# An antibody Fv against an Imm50 family immunity protein

The target, an Imm50 family immunity protein from Actinokineospora: MTADLTEAISGLDLINLHWDDRGAELSVSFEGPLKRPFSPDEPDHDHVRLRLSFTGVSEFRVRGWSHIPIDSATVTQTADGVEATFTGPATSAEVTARSVELLAVSTFRLAAP

The starting Fv, numbered sequentially along each chain: VH: EVKLLESGPGLVQPSQTLSLTCTVSGFPVALYRVSWVRQPPGKGLEWIAAIALFDRKLYNSALKSRLSINRDTSKSQVFLKMNSLQTEDTAIYFCTRGHDEPAFYYWGPGTMVTVSS VL: DIQMTQSPPSLSASLGDKVTITCQASQDIRNKLAWYQQKPGKAPRQLIRYASELMLGTPSRFSGSGSGRDFSFSISNVASEDIASYYCLQYGGLLTFGAGTKLEIK

Here is the predicted structure of the unmutated complex.
């Protein structure tokens, strides 16, 4: 299970972090080239966008923020909840939470500039 | 395309255990929350249970002592068991999945369960 | 647990009317509220998420508003195809439906 989620987000760019203090919730959005286990919504879609929602967040730490992609992501289940780490050349984010869900998965065709 | 399909016994007797299966396609069942919702004839909707990422299990508090939810990711199936059935458990049982929030956007057609001696 | 109080339990309207249904949560759920339409013999259809955001395919005559504990759902220009039962669902904690509102056309 843990390896499947980490594998699913591997190689995707971290594009958004949204913190909601009232509910101790953190949403983290990723996008990048379409890959397993995701299927395209349309036959010509070559990219995926997804969102992880962390609830019951007890620790959230971000150092640096950049449009440069992350190099690695891990999400692991612990005895007390989940721990996540997202790292890139200019970004490091760490999350400790009670739970995590994969909520939004969509696919799209990347438009040429 | 996201699809969910319920299957169950139809008629069961009081005190028996209900076993329901939700067979899904179009999404990886291990990564998404799948819920069970029931509706007694002529009455409102009631959420029963869910199974989510990392096999986390959520139960309706009033029913929790009688419920067990599990899944088999290799078969793309979610299972609900309910012990100690009573006539009040007579309902249509739906399995559902959310869209971009933990609500109920995709629904199966439902399966009728009648608890009667 | 979070209780949802939905009003009214039934509603009779003429074609073209505007109708409003309310839900009140026992605790603050921010905007974690959805609205459903259910026609007889069918599975429910989600119309709205996050209290006010229309799902794809929901006609613009449907609307939702509110946050915190008090929420409203409205249908402007009621049509015959709007005959159904309507339910709110909170998903700020565990999941709780309102008791439902049956809409009829007189």
């Amino acid at each position: 299970m843990t390896a499947d989620l980490t594998e699913a987000i591997s190689g995707l760019d971290l594009i958004n972090l949204h913190w909601d203090d009232r509910g101790a919730e953190l949403s983290v959005s990723f996008e990048g080239p379409l890959k397993r286990p995701f299927s395209p919504d349309e036959p010509d879609h070559d990219h995926v966008r997804l969102r992880l929602s962390f609830t019951g967040v007890s620790e959230f730490r971000v150092r640096g923020w950049s449009h440069i992609p992350i190099d690695s992501a891990t999400v692991t289940q612990t005895a007390d909840g989940v721990e996540a780490t997202f790292t890139g050349p200019a970004t490091s984010a760490e999350v400790t939470a009670r739970s995590v869900e994969l909520l939004a998965v969509s696919t799209f065709r990347l438009a040429a500039p | 395309e996201v699809k969910l399909l319920e299957s169950g016994p139809g008629l069961v007797q009081p005190s028996q255990t209900l076993s329901l299966t939700c067979t899904v396609s179009g999404f990886p069942v291990a990564l998404y929350r799948v819920s069970w919702v029931r509706q007694p004839p002529g009455k409102g909707l009631e959420w029963i249970a869910a199974i989510a990422l990392f096999d986390r299990k959520l139960y309706n508090s009033a029913l929790k002592s009688r419920l067990s939810i599990n899944r088999d990711t290799s078969k793309s199936q979610v299972f609900l068991k309910m012990n100690s059935l009573q006539t009040e458990d007579t309902a249509i049982y739906f399995c559902t999945r959310g869209h971009d929030e933990p609500a109920f956007y995709y629904w199966g057609p439902g399966t009728m369960v009648t608890v009667s001696s | 647990d979070i209780q949802m109080t939905q009003s009214p339990p039934s509603l009779s309207a003429s074609l073209g009317d505007k109708v409003t249904i309310t839900c009140q949560a026992s605790q603050d759920i921010r905007n974690k509220l959805a609205w459903y339409q259910q026609k007889p013999g069918k599975a429910p259809r989600q119309l709205i998420r996050y209290a006010s955001e229309l799902m794809l395919g929901t006609p613009s005559r449907f609307s939702g508003s509110g946050s915190g504990r008090d929420f409203s759902f409205s249908i402007s220009n009621v049509a015959s195809e709007d005959i159904a039962s309507y339910y709110c669902l909170q998903y700020g904690g565990l999941l709780t439906f309102g008791a439902g509102t049956k809409l009829e056309i007189k």

The site combined a largely hydrophobic patch on the target (Leu5, Pro37, Val82, Val100, Leu102), covered by CDR-H1 and CDR-H2, with a strand leading to Ala104, beside CDR-H3. The target's charged Asp20, Arg22 and Glu25 faced CDR-L1. All structures and outcomes here were computed, and none was measured.

## CDR-H3 along the target's strand

The first step, heavy-chain P102T, was predicted to be harmless. Proline had packed on the target's Leu103, whereas threonine made no lasting contact. Heavy-chain Asp100 and Glu101 engaged Leu103 instead, perhaps compensating, although Asp100 lost its backbone hydrogen bond to the target's Arg51. Proline stayed.

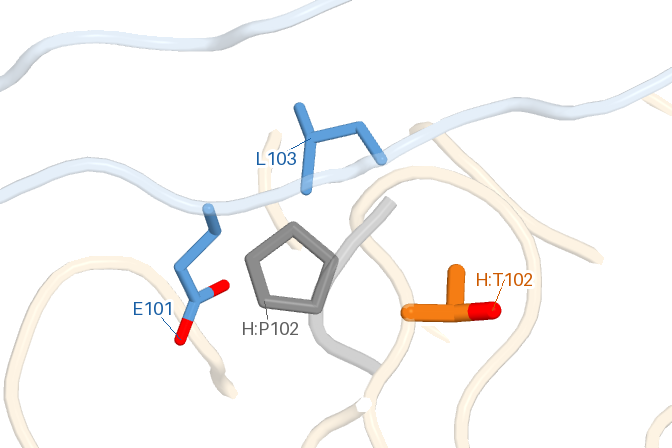
Heavy-chain P102T by the target's Glu101 and Leu103, with the old side chain gray, the new one orange and target residues blue. Here and below, any dashes link polar atoms that lie close in one sampled model; the description keeps to bonds found in a majority of the models.

Heavy-chain H99E ranked far worse, and the complex could no longer be placed reliably. The histidine had only grazed the target's Leu103, so its contacts did not explain the loss.

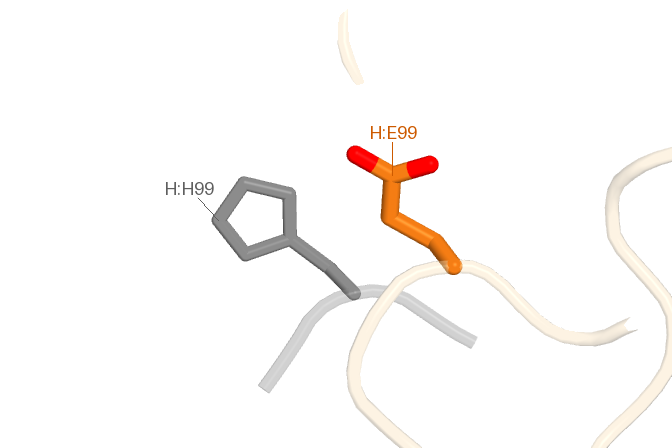
Heavy-chain H99E, with no target residue near enough to draw.

## CDR-H1 and CDR-H2 on the hydrophobic patch

Heavy-chain F54Y was predicted to strengthen binding and was kept. Phenylalanine had rested on the target's Thr2, Val75, Gln77, Val82 and Val100. Tyrosine retained the packing on Val75, Gln77 and Val82, and hydrogen-bonded to the Val75 backbone and, through its own backbone, to Gln77. A ring with a polar tip seemed to suit this edge of the patch.

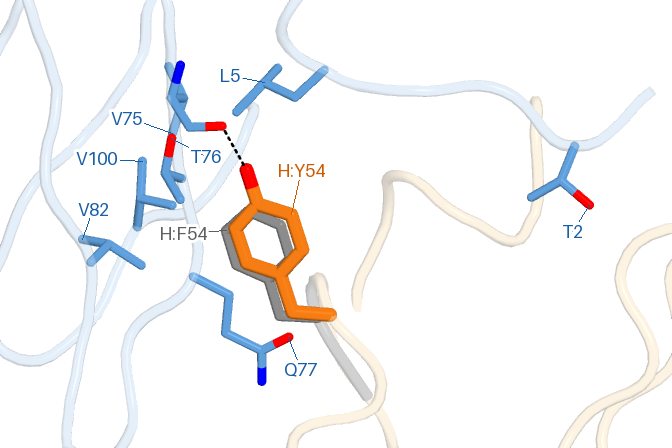
Heavy-chain F54Y among the target's Val75, Gln77, Val82 and Val100.

With heavy-chain Y32K, the design was expected to be a weaker binder. Lysine traded the ring's packing on the target's Leu102 and Val105 for hydrogen bonds to the backbone of Leu102 and Leu103, while heavy-chain Leu31 and Leu53 left the target's Leu5. Polar contacts apparently could not replace the nonpolar cover.

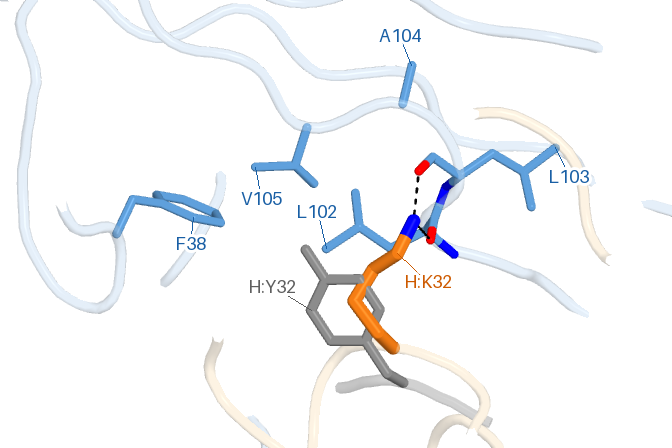
Heavy-chain Y32K beside the target's Leu102, Leu103 and Val105.

Heavy-chain Y54N ranked far worse and gave no dependable pose. Asparagine can form hydrogen bonds, but it probably lacked the surface to span the target's Val75, Gln77 and Val82 as tyrosine had.

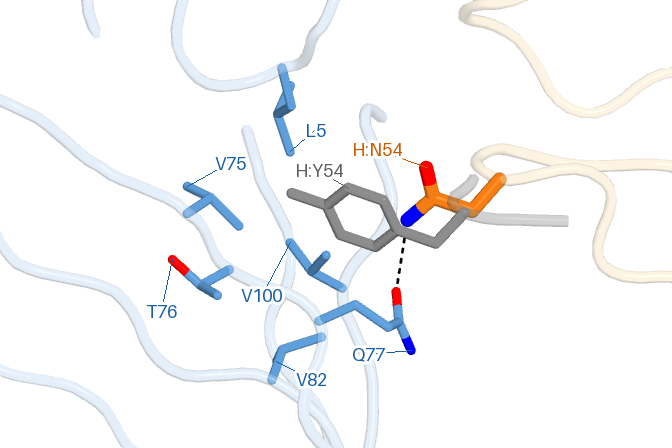
Heavy-chain Y54N near the target's Val75, Gln77 and Val82.

Heavy-chain L31R was predicted to be very harmful, also leaving the binding mode uncertain. Leucine had sat against the target's Ala3, Leu5 and Leu102, surroundings likely to be inhospitable to a charge.

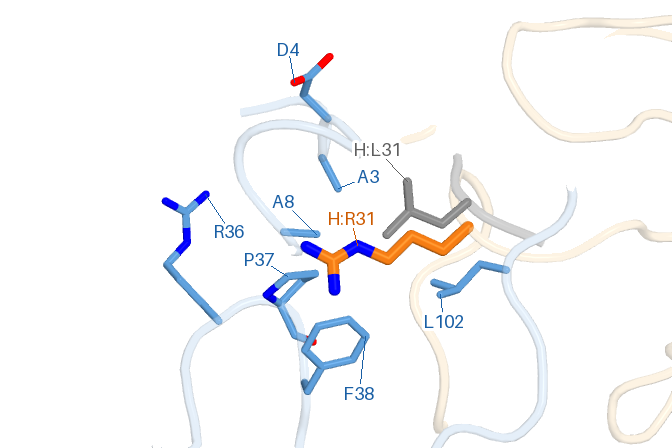
Heavy-chain L31R, overlaid on the earlier design's pose, near the target's Ala3, Arg36 and Leu102.

At the same position, heavy-chain L31Y ranked far better and became the best design so far. Tyrosine kept leucine's partners, reached the target's Ala8 and Pro37, and hydrogen-bonded to the Asp4 backbone. The ring presumably filled the space more completely while satisfying its hydroxyl. Heavy-chain His99 also settled on the target's Ala104, and the gain came despite heavy-chain Tyr54 losing its hold on Val75.

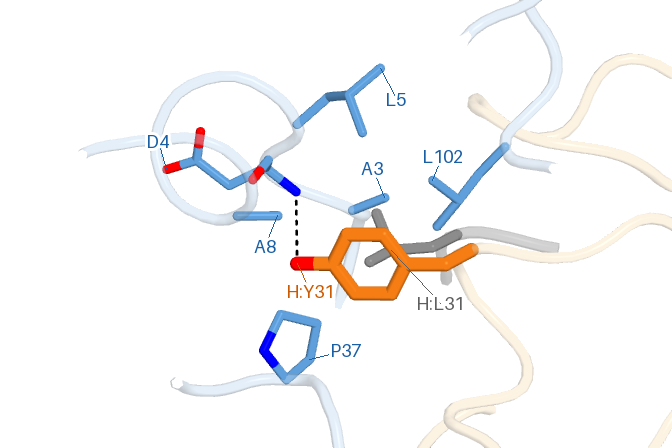
Heavy-chain L31Y among the target's Ala3, Asp4, Leu5, Ala8, Pro37 and Leu102.

The next step combined heavy-chain P28F and Y32F with light-chain Y50R and was predicted to be helpful, so all three were carried forward. Phe28 packed on the target's Pro37 as proline had, and Phe32 preserved the packing on Leu102 and Val105. Light-chain Arg50 put a like charge near the target's Arg51, which tyrosine had only brushed, but heavy-chain Glu101 gained a salt bridge to that same arginine. No single change could be credited.

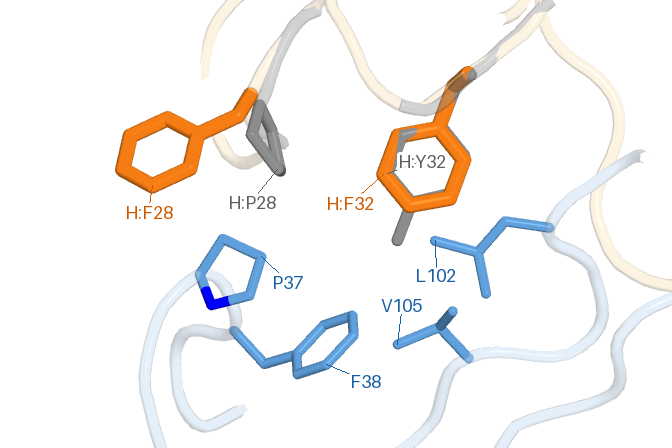
Heavy-chain Y32F and P28F by the target's Pro37, Phe38, Leu102 and Val105.

Heavy-chain F28L, Y31S and P102S together were predicted to weaken binding greatly, and no convincing pose emerged. Both rings that had lain on the target's Pro37 were gone, while the proline had been only marginally in contact. Shrinking the well-packed Tyr31 was a plausible cause, though this step did not isolate it.

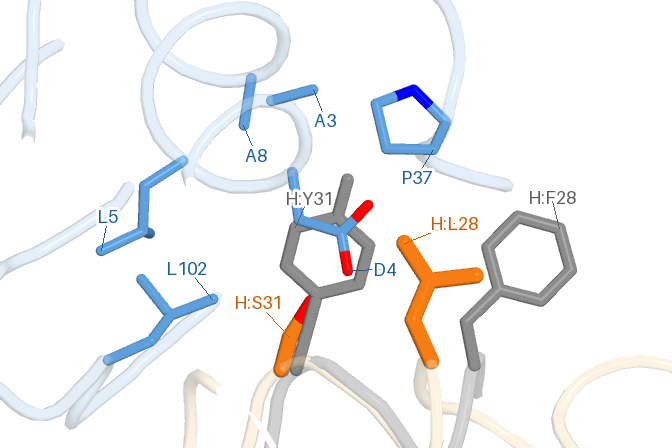
Heavy-chain Y31S and F28L near the target's Leu5, Pro37 and Leu102.

The trio of heavy-chain A30T, A52R and L53A also ranked far worse. Thr30 still touched the target's Ala3, and Arg52 packed on the target's Glu101 without a salt bridge. Ala53 kept Leu5 but fell short of Val100. Heavy-chain Tyr31 and Arg56 lost their hydrogen bonds to the target's Asp4 and Ser99, respectively, suggesting that the loops had shifted.

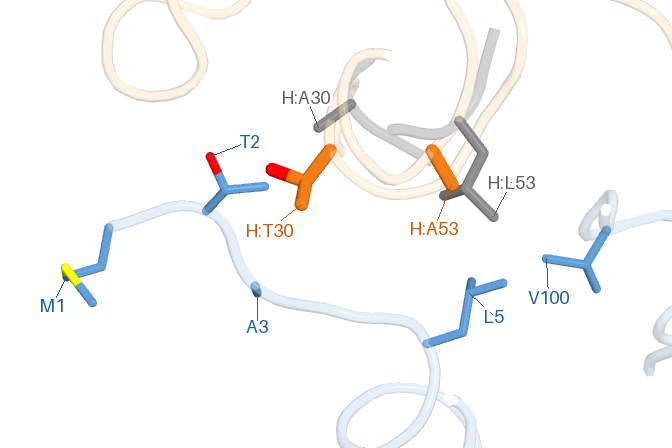
Heavy-chain L53A and A30T by the target's Ala3, Leu5 and Val100.

Combining heavy-chain Y31R with light-chain R30G and R50L gave what was expected to be a much weaker binder, with no trustworthy pose. Arginine again faced the hydrophobic patch, and glycine could not replace the salt bridges from light-chain Arg30 to the target's Asp20 and Glu25. Any relief from removing the positive charge near Arg51 was evidently insufficient.

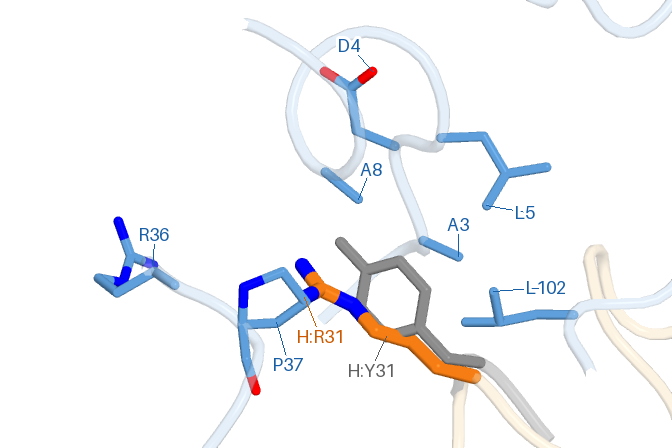
Heavy-chain Y31R, overlaid on the earlier design's pose, near the target's Leu5, Arg36 and Leu102.

Heavy-chain Y31V, made alone, was predicted to be very harmful. Of tyrosine's partners on the target, valine reached only Leu102, and heavy-chain His99 lost its packing and backbone hydrogen bond with Ala104. Being hydrophobic was apparently not enough here without the reach.

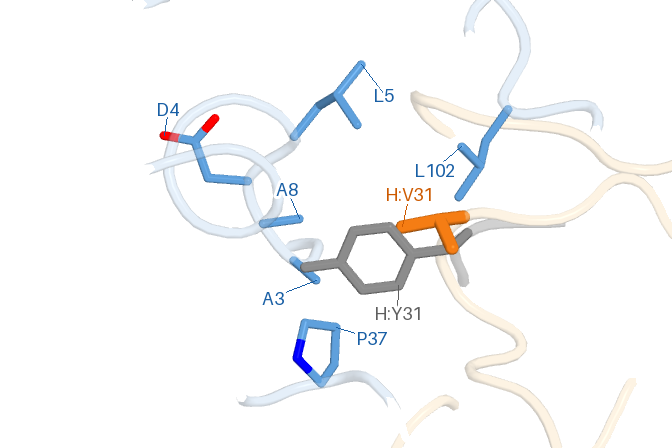
Heavy-chain Y31V with the target's Asp4, Leu5, Ala8, Pro37 and Leu102.

## Around Arg51 and the edges of the site

Heavy-chain D100E ranked far worse than the best design so far. Glutamate kept aspartate's contacts with the target's Arg51 and Ala104 and added a backbone hydrogen bond with Leu103. However, the neighboring His99 came away from Ala104, so the longer side chain may have disturbed how the loop lay against the strand.

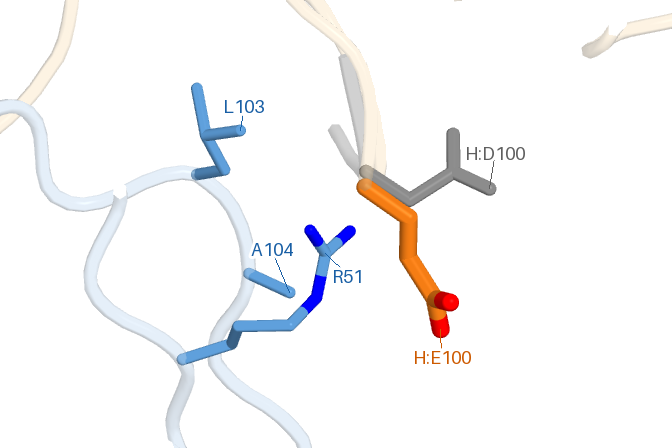
Heavy-chain D100E beside the target's Arg51, Leu103 and Ala104.

A step joining heavy-chain L53I and D100E with light-chain R30Y was predicted to weaken binding. Ile53 added the target's Ala3 to leucine's contacts, and Glu100 formed a salt bridge with Arg51, but heavy-chain His99 again left Ala104. Light-chain Tyr30 hydrogen-bonded to the target's Asp20 and packed nearby, giving up arginine's salt bridges to Asp20 and Glu25. The individual contributions could not be separated.

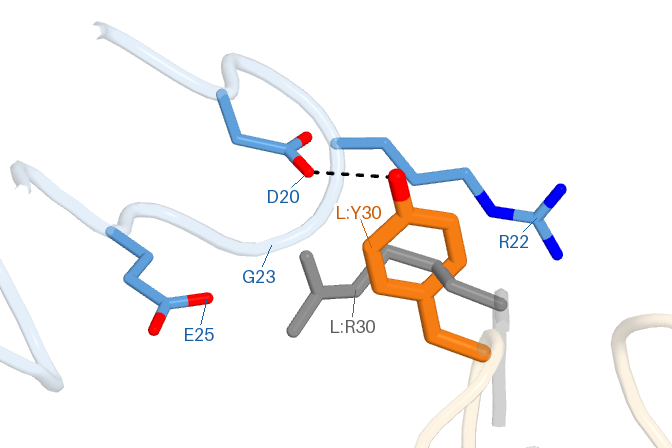
Light-chain R30Y by the target's Asp20, Arg22, Gly23 and Glu25.

Heavy-chain Y54N, now tested alongside Tyr31, again ranked far worse. This time a pose formed, with asparagine packing on and hydrogen-bonding to the target's Gln77, but the ring's contact with Val82 was missing.

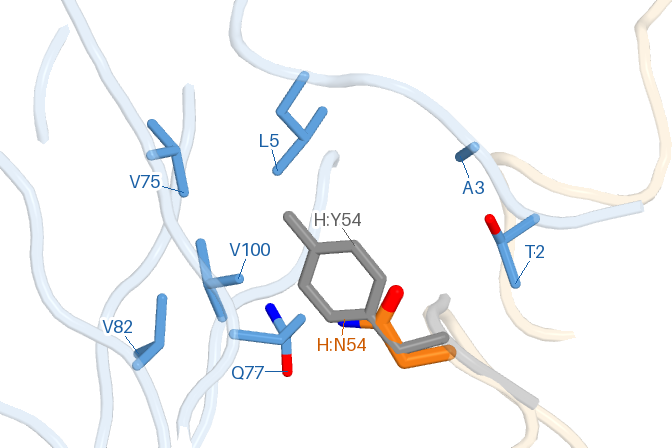
Heavy-chain Y54N near the target's Gln77, Val82 and Val100.

Heavy-chain Y54L was likewise predicted to weaken binding sharply. Leucine left the target's Gln77 and Val82 for Met1, Thr2, Ala3 and Val75, and heavy-chain Tyr31 lost Ala3 and Pro37. Since neither a polar nor an aliphatic substitute served, the aromatic ring itself seemed to matter.

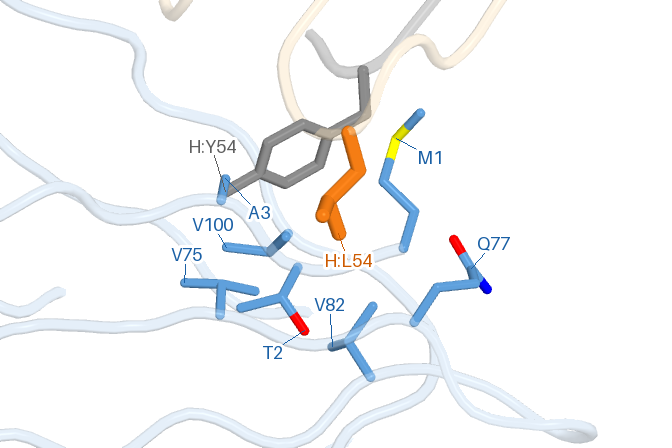
Heavy-chain Y54L among the target's Met1, Thr2, Ala3, Val75, Gln77 and Val82.

Light-chain R50D ranked about the same and was not adopted. It removed the like charge near the target's Arg51, but aspartate found no steady partner, and heavy-chain Asp100 stopped packing on Ala104. Charge at this position appeared to matter little.

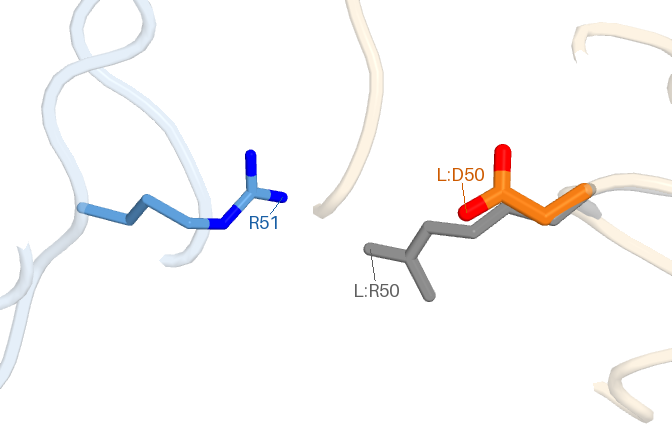
Light-chain R50D near the target's Arg51.

## The whole interface

The best design overall carried heavy-chain P28F, L31Y, Y32F and F54Y with light-chain Y50R. It ranked far better than the start and had a confidently predicted interface.

Its sequence: VH: EVKLLESGPGLVQPSQTLSLTCTVSGFFVAYFRVSWVRQPPGKGLEWIAAIALYDRKLYNSALKSRLSINRDTSKSQVFLKMNSLQTEDTAIYFCTRGHDEPAFYYWGPGTMVTVSS VL: DIQMTQSPPSLSASLGDKVTITCQASQDIRNKLAWYQQKPGKAPRQLIRRASELMLGTPSRFSGSGSGRDFSFSISNVASEDIASYYCLQYGGLLTFGAGTKLEIK

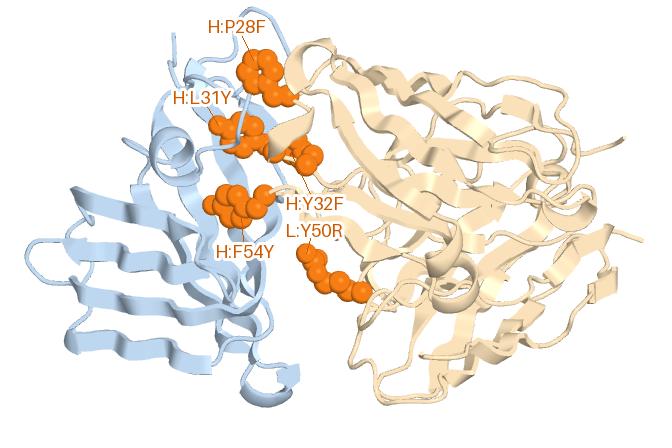
The final complex, with the target pale blue, the binder pale orange and the side chains that differ from the start as orange spheres.

The predictions favored aromatic cover of the target's hydrophobic patch. Heavy-chain position 31 did best with tyrosine, spanning Leu5, Ala8, Pro37 and Leu102 and bonding to the Asp4 backbone. Position 54 favored a ring, preferably tyrosine, against Gln77 and Val82, and position 32 a ring over Leu102 and Val105. Heavy-chain Phe28 and Leu53 completed that cover.

Around it, the favored design kept heavy-chain His99 and Asp100 against the target's Ala104, and paired heavy-chain Arg33 with the target's Glu101 and heavy-chain Glu101 with Arg51. Light-chain Asp28, Arg30 and Lys32 complemented the target's Arg22, Asp20 and Glu25, although their importance was never isolated. Heavy-chain 102 and light-chain 50 each tolerated a substitution. On the heavy chain, the predictions argued against positive charge at 31 or 32, small side chains at 31, loss of the ring at 54, and glutamate at 99 or 100.